Reshaping a minibinder for kinesin light chain

The starting design is a 90-residue minibinder with three helices, set against a largely helical sequence from the kinesin light chain of Rotaria sp. Silwood2. All the structures and effects described here are computational predictions, judged at the interface and never measured.

Target: MFANCHMDIDRAMYDITSYDNALKHYEASLTIRKNELGECHSEVGISYSCIGAALCRQGEMHRSLENLHRTIKIQEQTLPSNNLELAETYNSLGLAYFTLNNLQQVANYFQKSLNIHLQILPEDHPAIRFAYNNLSRVLENDQRYEQVLLVHVKRR

Starting binder: MDFLFDDFDLEEMLDQFDDLRDFLEDLVDKNGDSYLDDLLDMFEDFQDDFEDYYDDVQSGDRPPDPEDVRFYRRQFERFANIMIALKKKQ

Co-folded model of the target and the binder:
């Protein structure tokens, strides 16, 4: 079950309708968790994250973003500010906003992810290279922030 | 305890990256939006990074690390989810 999100393209295309069934299951689970644990609990955040992923695969990007925002709101209240799961949610938000061509939000969330990764991970970790490359690309396309990247990623 | 399910062959992951790149290239060819070109570039940079990681692990220059592999898989899944969503808009 650890690889239930790892699929080739043909499998991902066929599994779109199965995400409708998973979505109903996640929504039912969310309701139970909220009633038992309260709205600001890490397991409720996990439910929102799963719902967000399912909605994304269905093409419901705005609803996916709503659920990812609920995830991040809970995580910012329940996790340390340098927590890796928080950084991963920021990556999800950054890519989601990229599909909406909202470059300001893309830069905002990729920068937040990078700041966390730099505190925890070795400088040559793939998460840091990924965050740096994406932020650099967004800033180049925007052309308004030609010096901001060097300040936020550290010299070199 | 030897149970962390990193049972994926890294070589299989290479094939998955090639398949997703081909899928995205098809989206770019059928759609003239410039941000899709940027998304393809992002993915190709990510793919190149994974290929370098694979080579380093196979040559023994880098010990395999479950956290590295977890990052690559989670990030790959994010790209896949986004690309599937974008395909549905076409």
């Amino acid at each position: 079950m650890f690889a239930n999100c790892h699929m080739d393209i043909d499998r991902a295309m066929y599994d779109i309708t199965s995400y409708d069934n998973a979505l109903k299951h996640y929504e039912a689970s969310l309701t139970i968790r909220k009633n038992e644990l309260g709205e600001c609990h890490s397991e409720v955040g996990i439910s929102y994250s799963c719902i967000g992923a399912a909605l994304c695969r269905q093409g419901e990007m705005h609803r996916s973003l709503e659920n990812l925002h609920r995830t991040i709101k809970i995580q910012e209240q329940t996790l340390p500010s340098n927590n890796l799961e928080l950084a991963e949610t920021y990556n999800s938000l950054g890519l989601a906003y990229f599909t909406l061509n909202n470059l300001q939000q893309v830069a905002n969330y990729f920068q937040k992810s990078l700041n966390i990764h730099l505190q925890i991970l070795p400088e040559d970790h793939p998460a840091i290279r990924f965050a740096y490359n994406n932020l650099s690309r967004v800033l180049e396309n925007d052309q308004r922030y030609e010096q901001v990247l060097l300040v936020h990623v550290k010299r070199r | 305890m030897d149970f962390l399910f990193d049972d994926f062959d890294l070589e299989e992951m290479l094939d998955q990256f090639d398949d997703l790149r081909d899928f995205l290239e098809d989206l770019v060819d059928k759609n003239g939006d410039s941000y899709l070109d940027d998304l393809l570039d992002m993915f190709e940079d990510f793919q190149d990074d994974f290929e370098d990681y694979y080579d380093d692990v196979q040559s023994g220059d880098r010990p395999p690390d479950p956290e590295d592999v977890r990052f690559y898989r989670r990030q790959f899944e994010r790209f896949a989810n986004i690309m599937i969503a974008l395909k549905k808009k076409q």

The binder's first helix touches the target's I9 and M13, and its second lies along target F98, F130 and R137. The third runs from the target's H125 past L95 to Q58. Each trial mutates the baseline, meaning the best binder so far.

Trial 1. I'm tempted to drop E77K with I82T. Would that mean missing a better predicted binder?

Result: No, predicted binding is about the same, and the baseline stands. K77 gives up the hydrogen bond to target H6, and the smaller T82 only grazes target L95 and T99. The pose shifts and binder Y35 settles against target F98, which may compensate.

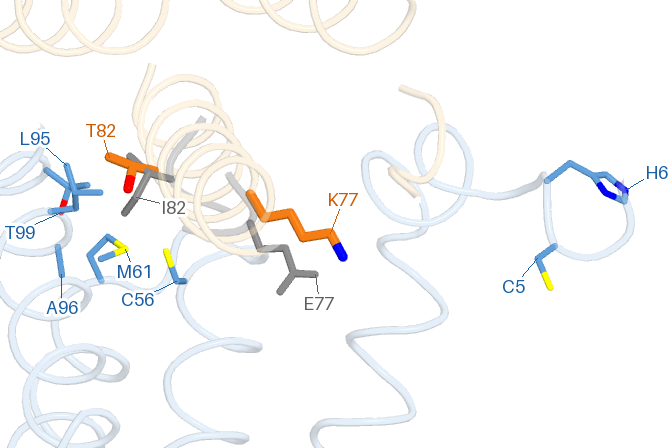
E77K and I82T near target H6, L95 and T99, with old side chains gray, new ones orange and target residues blue. Only one of the repeated predictions is pictured each time, with dashes for its possible hydrogen bonds; some don't hold up in repeat predictions, and the text doesn't count them.

Trial 2. What would you expect L20P with F71K to do to binding?

Result: Probably weaken it greatly, so the baseline stays. The variant has no reliable placement on the target. Proline can disrupt the helix where L20 meets target I9, while lysine puts a charge where F71 covers target P126, A127 and F130. Either could be responsible.

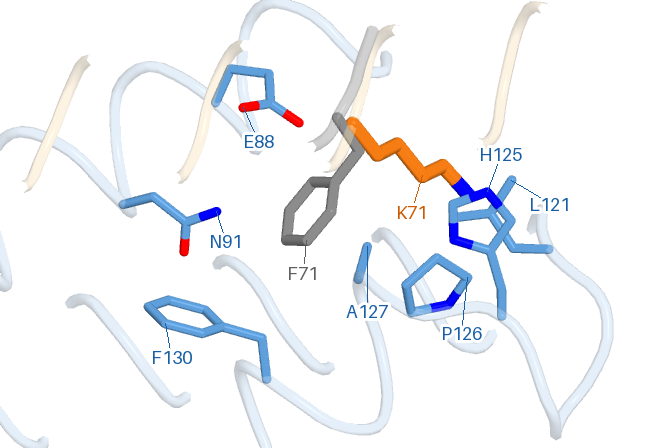
F71K overlaid on the baseline pose, beside target P126, A127 and F130.

Trial 3. True or false: D19T with R73Y weakens predicted binding.

Result: False; the prediction barely shifts, and neither mutation is kept. Neither position holds a steady target contact before or after, which likely explains the indifference.

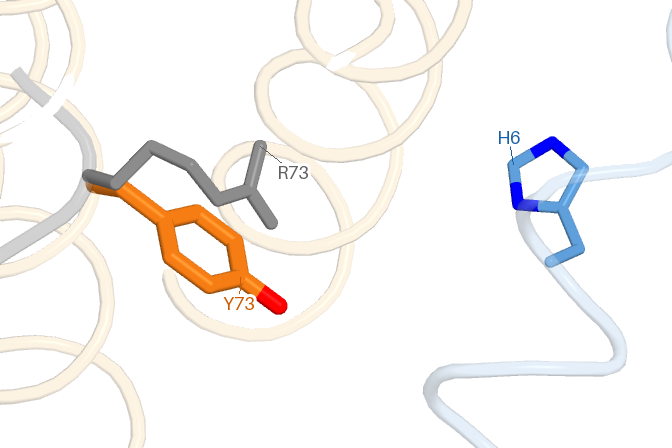
R73Y with target H6.

Trial 4. How is modelled binding affected by N81Y?

Result: Negatively, so N81 stays. In the third helix, it rests against target C56 and R57 and hydrogen-bonds to the latter. Tyrosine loses that bond and only brushes target M7 and C56, suggesting that the large ring fits poorly.

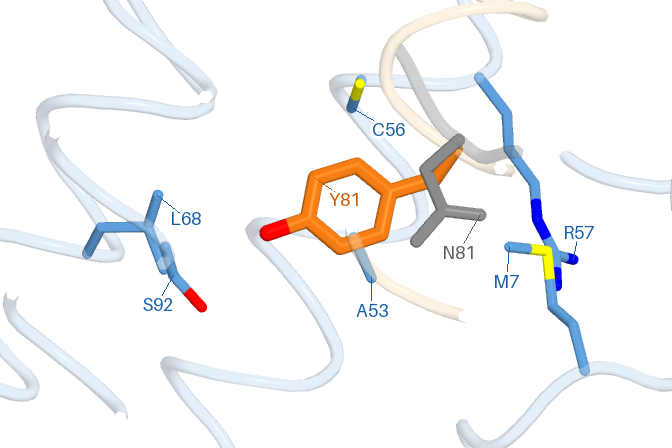
N81Y near target M7, C56 and R57.

Trial 5. A basic question: what does D68F with E77I do to predicted affinity?

Result: It raises it, and this becomes the baseline. Both mutations replace third-helix acids with hydrophobic side chains. F68 trades a hydrogen bond to target H125 for packing along the target's D124, H125 and P126, while I77 leaves target H6 for M7. Binder R62 also gains a salt bridge to target D124. Burying nonpolar surface plausibly helps, though the credit cannot be divided.

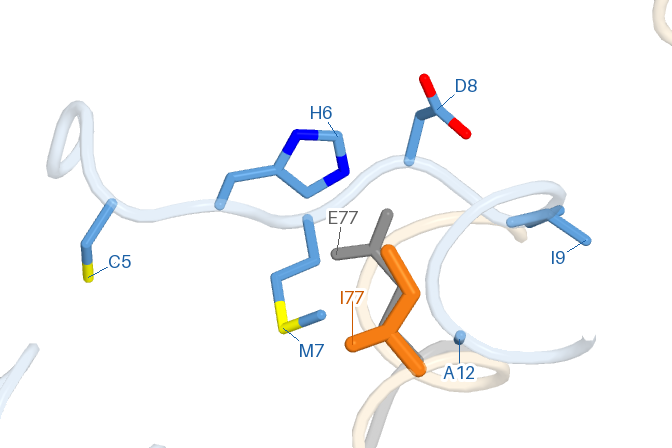
E77I among target H6, M7, I9 and A12.

Trial 6. Would skipping Y35L with E67D mean missing a better predicted binder?

Result: Yes, the pair is predicted to bind better and joins the baseline. In the second helix, L35 nestles against target F98 and T99, which tyrosine only skimmed. Position 67 barely reaches target H125 with either acid. The leucine looks the likelier contributor, but it is not tested alone.

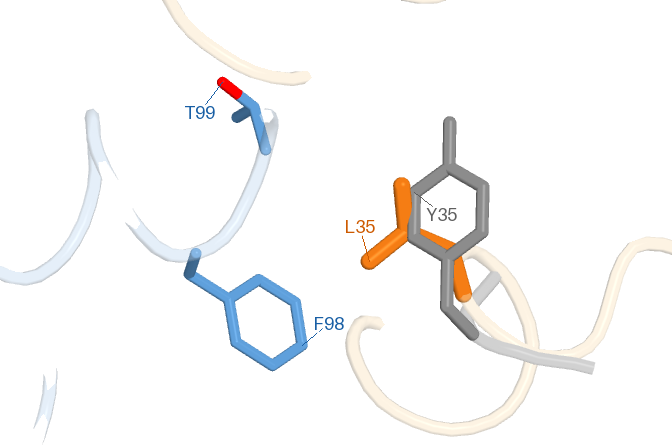
Y35L beside target F98 and T99.

Trial 7. What should we expect from F71M with K88A?

Result: Much weaker predicted binding, so both are discarded. F71 spans target H125, P126, A127 and F130, whereas methionine keeps only H125. Alanine cannot make the hydrogen bond from binder K88 to the target's R57 backbone. The pose shifts, perhaps because both ends of the third helix loosen.

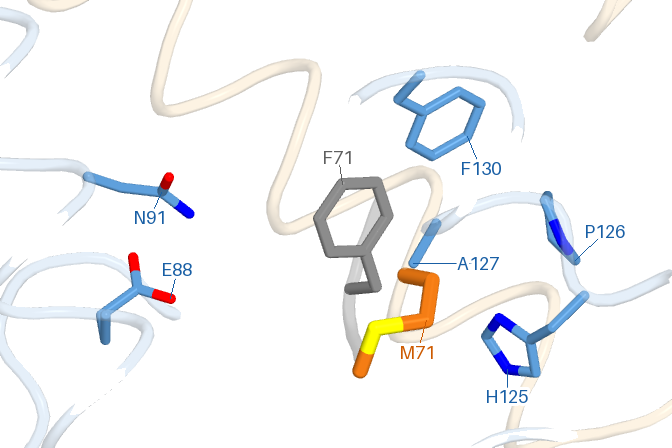
F71M near target H125, P126, A127 and F130.

Trial 8. True or false: D41S with D45N makes a weaker binder in the model.

Result: False; computed binding hardly moves, and the baseline stays. N45 loses the salt bridge to target R137, but S41 hydrogen-bonds to that arginine and binder D38 forms a new bridge to it. The second helix seems to have interchangeable partners for this charge.

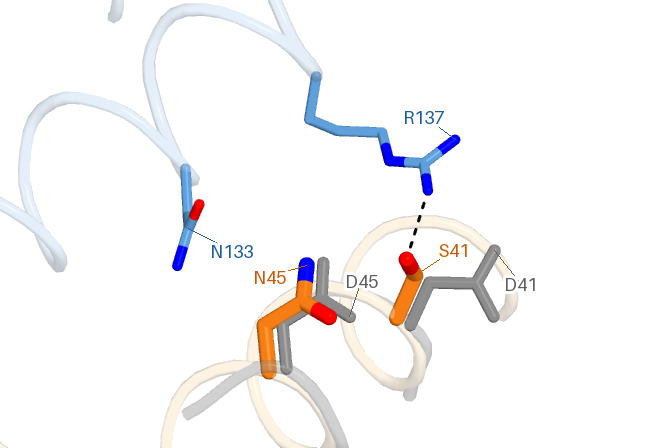
D41S and D45N beside target N133 and R137.

Trial 9. How does predicted binding respond to F46Y with I82R?

Result: It falls sharply, and neither is kept. Y46 still lies on target F130 and adds a hydrogen bond to target N134. R82 keeps target L95 but swaps T99 for C56. A long, charged side chain beside a leucine may be costly, though the tyrosine could share the blame.

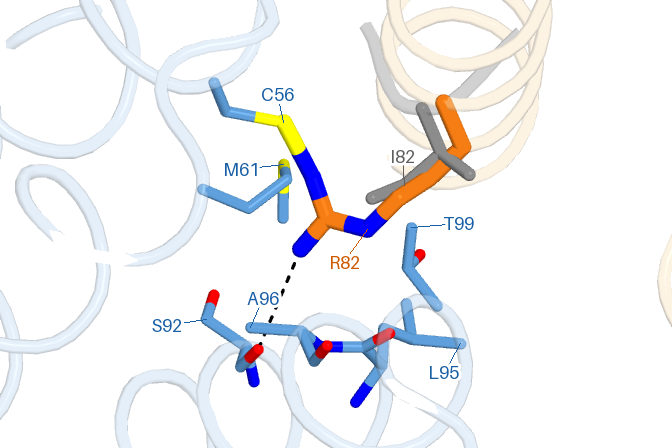
I82R among target C56, L95 and T99.

Trial 10. What does D38E with F46K do to computed affinity?

Result: It greatly reduces it, leaving the baseline in place. No dependable pose emerges. D38E merely lengthens an acid beside target F98, so I suspect F46K more: it removes a ring from target F130 and brings positive charge near target R129. The pairing leaves that unproven.

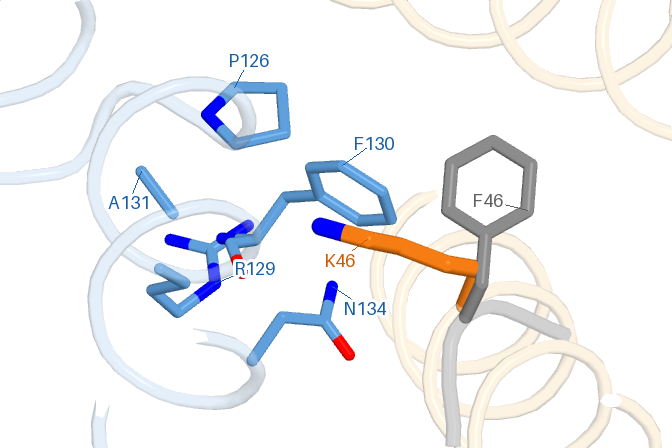
F46K overlaid on the baseline pose, near target R129, F130 and N134.

Trial 11. If I pass over E12Q with D49E, do I miss a better predicted binder?

Result: No, predicted binding declines, so the pair can go. Q12 removes a negative charge close to target D10, and E49 keeps the salt bridge to target R129 while packing against it. Both look reasonable, and the contacts do not explain the loss.

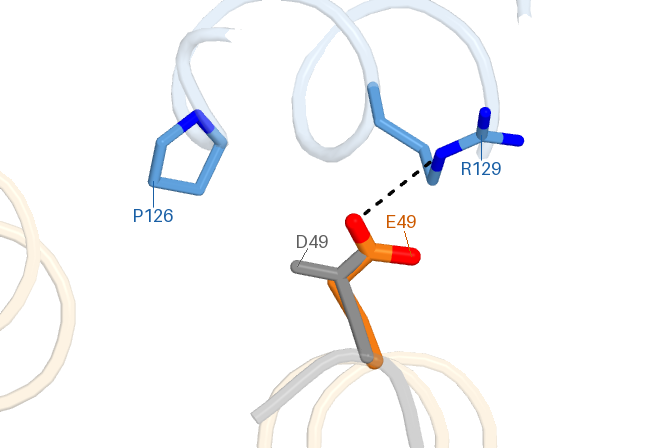
D49E beside target P126 and R129.

Trial 12. What effect would you expect Q16K to have on binding?

Result: Probably next to none, and Q16 stays. This first-helix glutamine touches target I9 and hydrogen-bonds to target D10. Lysine forms no salt bridge with that acid and just grazes target M13 and Y14, so the original contacts appear dispensable.

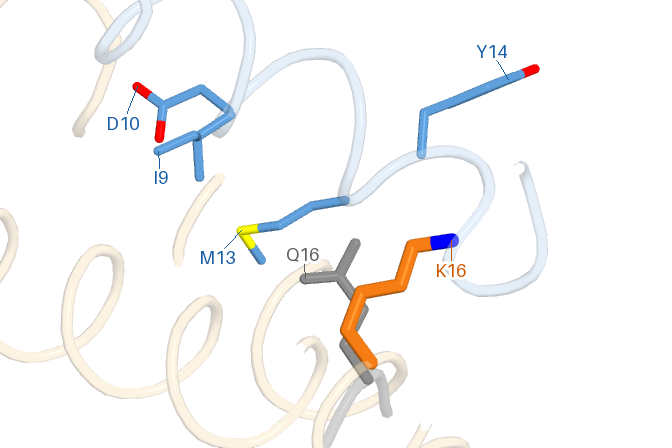
Q16K near target I9, D10, M13 and Y14.

Trial 13. True or false: D49Y with K88Q lowers predicted affinity.

Result: True, by a wide margin, and both are dropped. Y49 spreads over target R129, F130 and N133 but gives up the salt bridge, although binder D52 makes one instead. Q88 loses the hydrogen bond to the target's R57 backbone. The tyrosine's broader contact apparently cannot offset the costs of this pair.

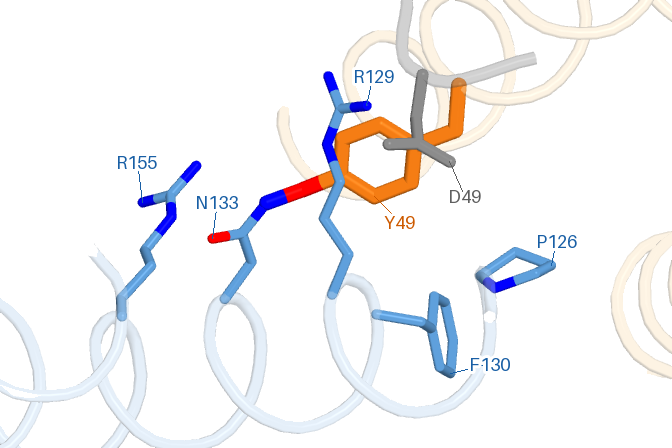
D49Y against target R129, F130 and N133.

Trial 14. How is computed binding affected by F8L with D49E?

Result: Negatively, so the baseline holds. L8 loses the first-helix contact that phenylalanine makes with target I9, and E49 touches target R129 without a salt bridge. This second decline with D49E hints that the shorter acid fits better, though each time another mutation comes along.

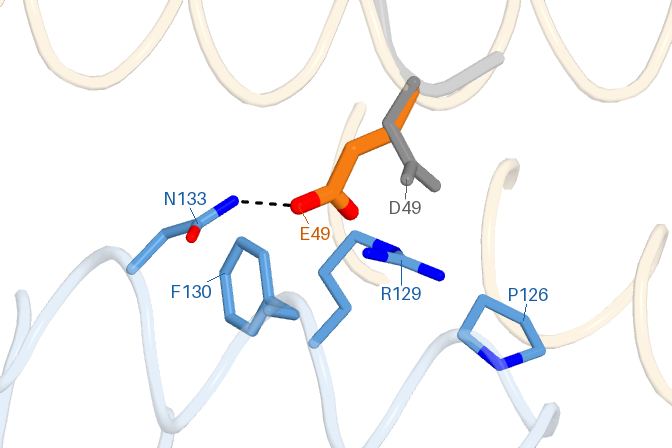
D49E near target R129, F130 and N133.

Trial 15. What does F71H with F79N do to expected affinity?

Result: It cuts it severely, and neither is carried forward. The model finds no convincing pose. Both phenylalanines touch target F130 from the third helix, so making them smaller and more polar probably undermines that hydrophobic cluster.

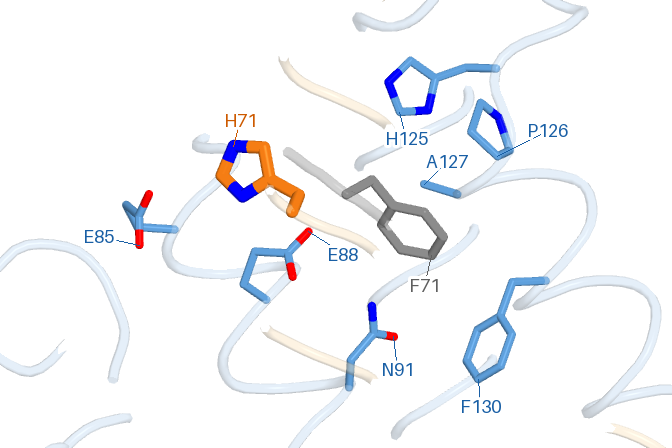
F71H overlaid on the baseline pose, beside target H125, P126, A127 and F130.

Trial 16. Would leaving out R78M with N81D cost us a better predicted binder?

Result: No, modelled binding is about level, and the baseline is unchanged. M78 keeps the packing on target N91, S92 and L95 but loses arginine's polar bonds to target E88 and S92. D81 forms a salt bridge with target R57. Either the effects cancel or neither matters much.

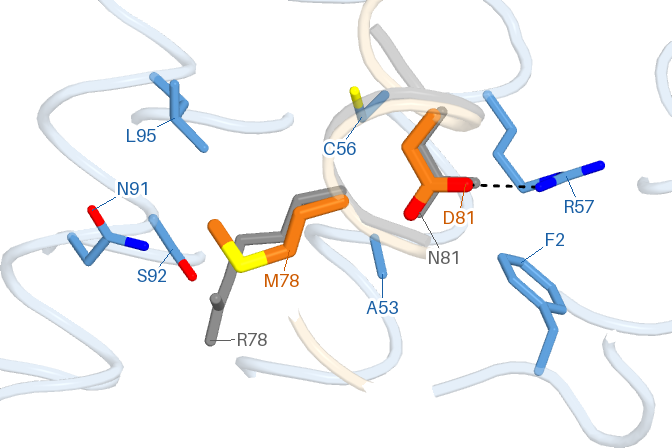
R78M and N81D among target R57, N91, S92 and L95.

Trial 17. What would you expect R78E to do to binding strength?

Result: Probably strengthen it, and it enters the baseline. Glutamate gives up the salt bridge to target E88, but still hydrogen-bonds to target S92, touches L95 and now reaches F2. Binder R70 and R74 both pair with target E88 instead, with R74 leaving target E85. The charge reversal may work by letting those neighboring arginines take over.

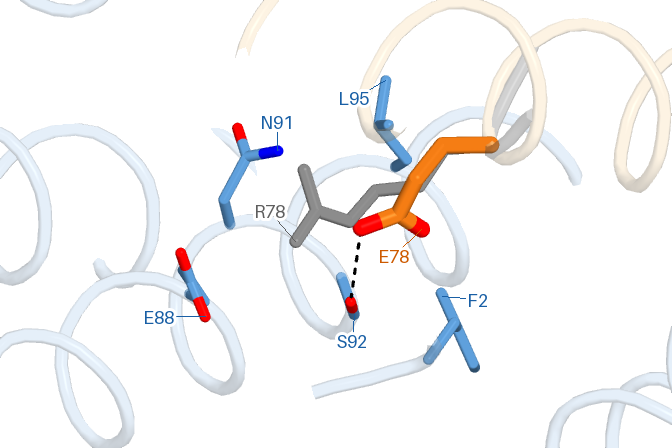
R78E near target F2, E88, S92 and L95.

Trial 18. True or false: F71M alone weakens predicted binding.

Result: True, so F71 stays. Methionine still touches target H125, P126 and A127 but misses F130. With the mutation isolated, the inference is firmer that being hydrophobic is not enough here, and that the ring's shape and reach matter.

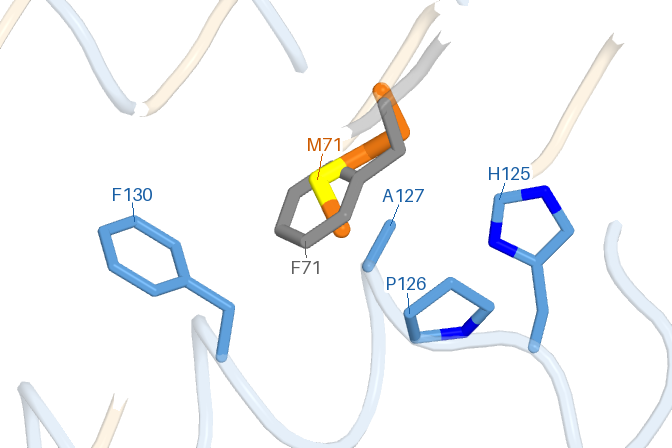
F71M beside target H125, P126, A127 and F130.

The best design overall comes from trial 17 and carries Y35L, E67D, D68F, E77I and R78E. It is predicted to bind far better than the start, with a confidently modelled interface.

Final binder: MDFLFDDFDLEEMLDQFDDLRDFLEDLVDKNGDSLLDDLLDMFEDFQDDFEDYYDDVQSGDRPPDPDFVRFYRRQFIEFANIMIALKKKQ

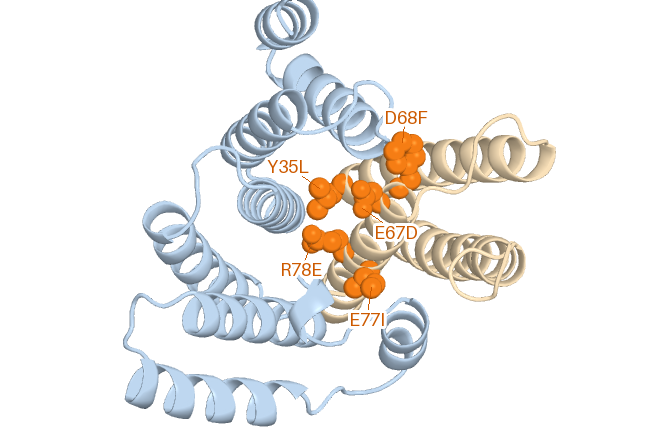
The final complex, with the target pale blue, the binder pale orange and side chains that differ from the start shown as orange spheres.

What does this target want? The predictions favor an aromatic cluster around its F130, supplied by binder F46, F71 and F79, with F71 the best supported. They also favor nonpolar side chains at binder 35, 68 and 77, covering the target's F98 and T99, its D124 to P126 loop, and its M7 to A12 stretch, respectively. Those gains come from paired mutations, so the individual shares are uncertain.

Among the polar positions, the predictions favor glutamate at binder 78, with binder R70 and R74 meeting target E88. They lean toward a short acid at binder 49 for target R129, asparagine or aspartate at 81 for target R57, and lysine at 88 for that arginine's backbone. Binder positions 16, 19, 41, 45 and 73 tolerate the changes tried. The things to avoid are replacing F71 and putting tyrosine at 81, and, on the less direct evidence of paired mutations, positive charge at 46 or 82 and proline at 20.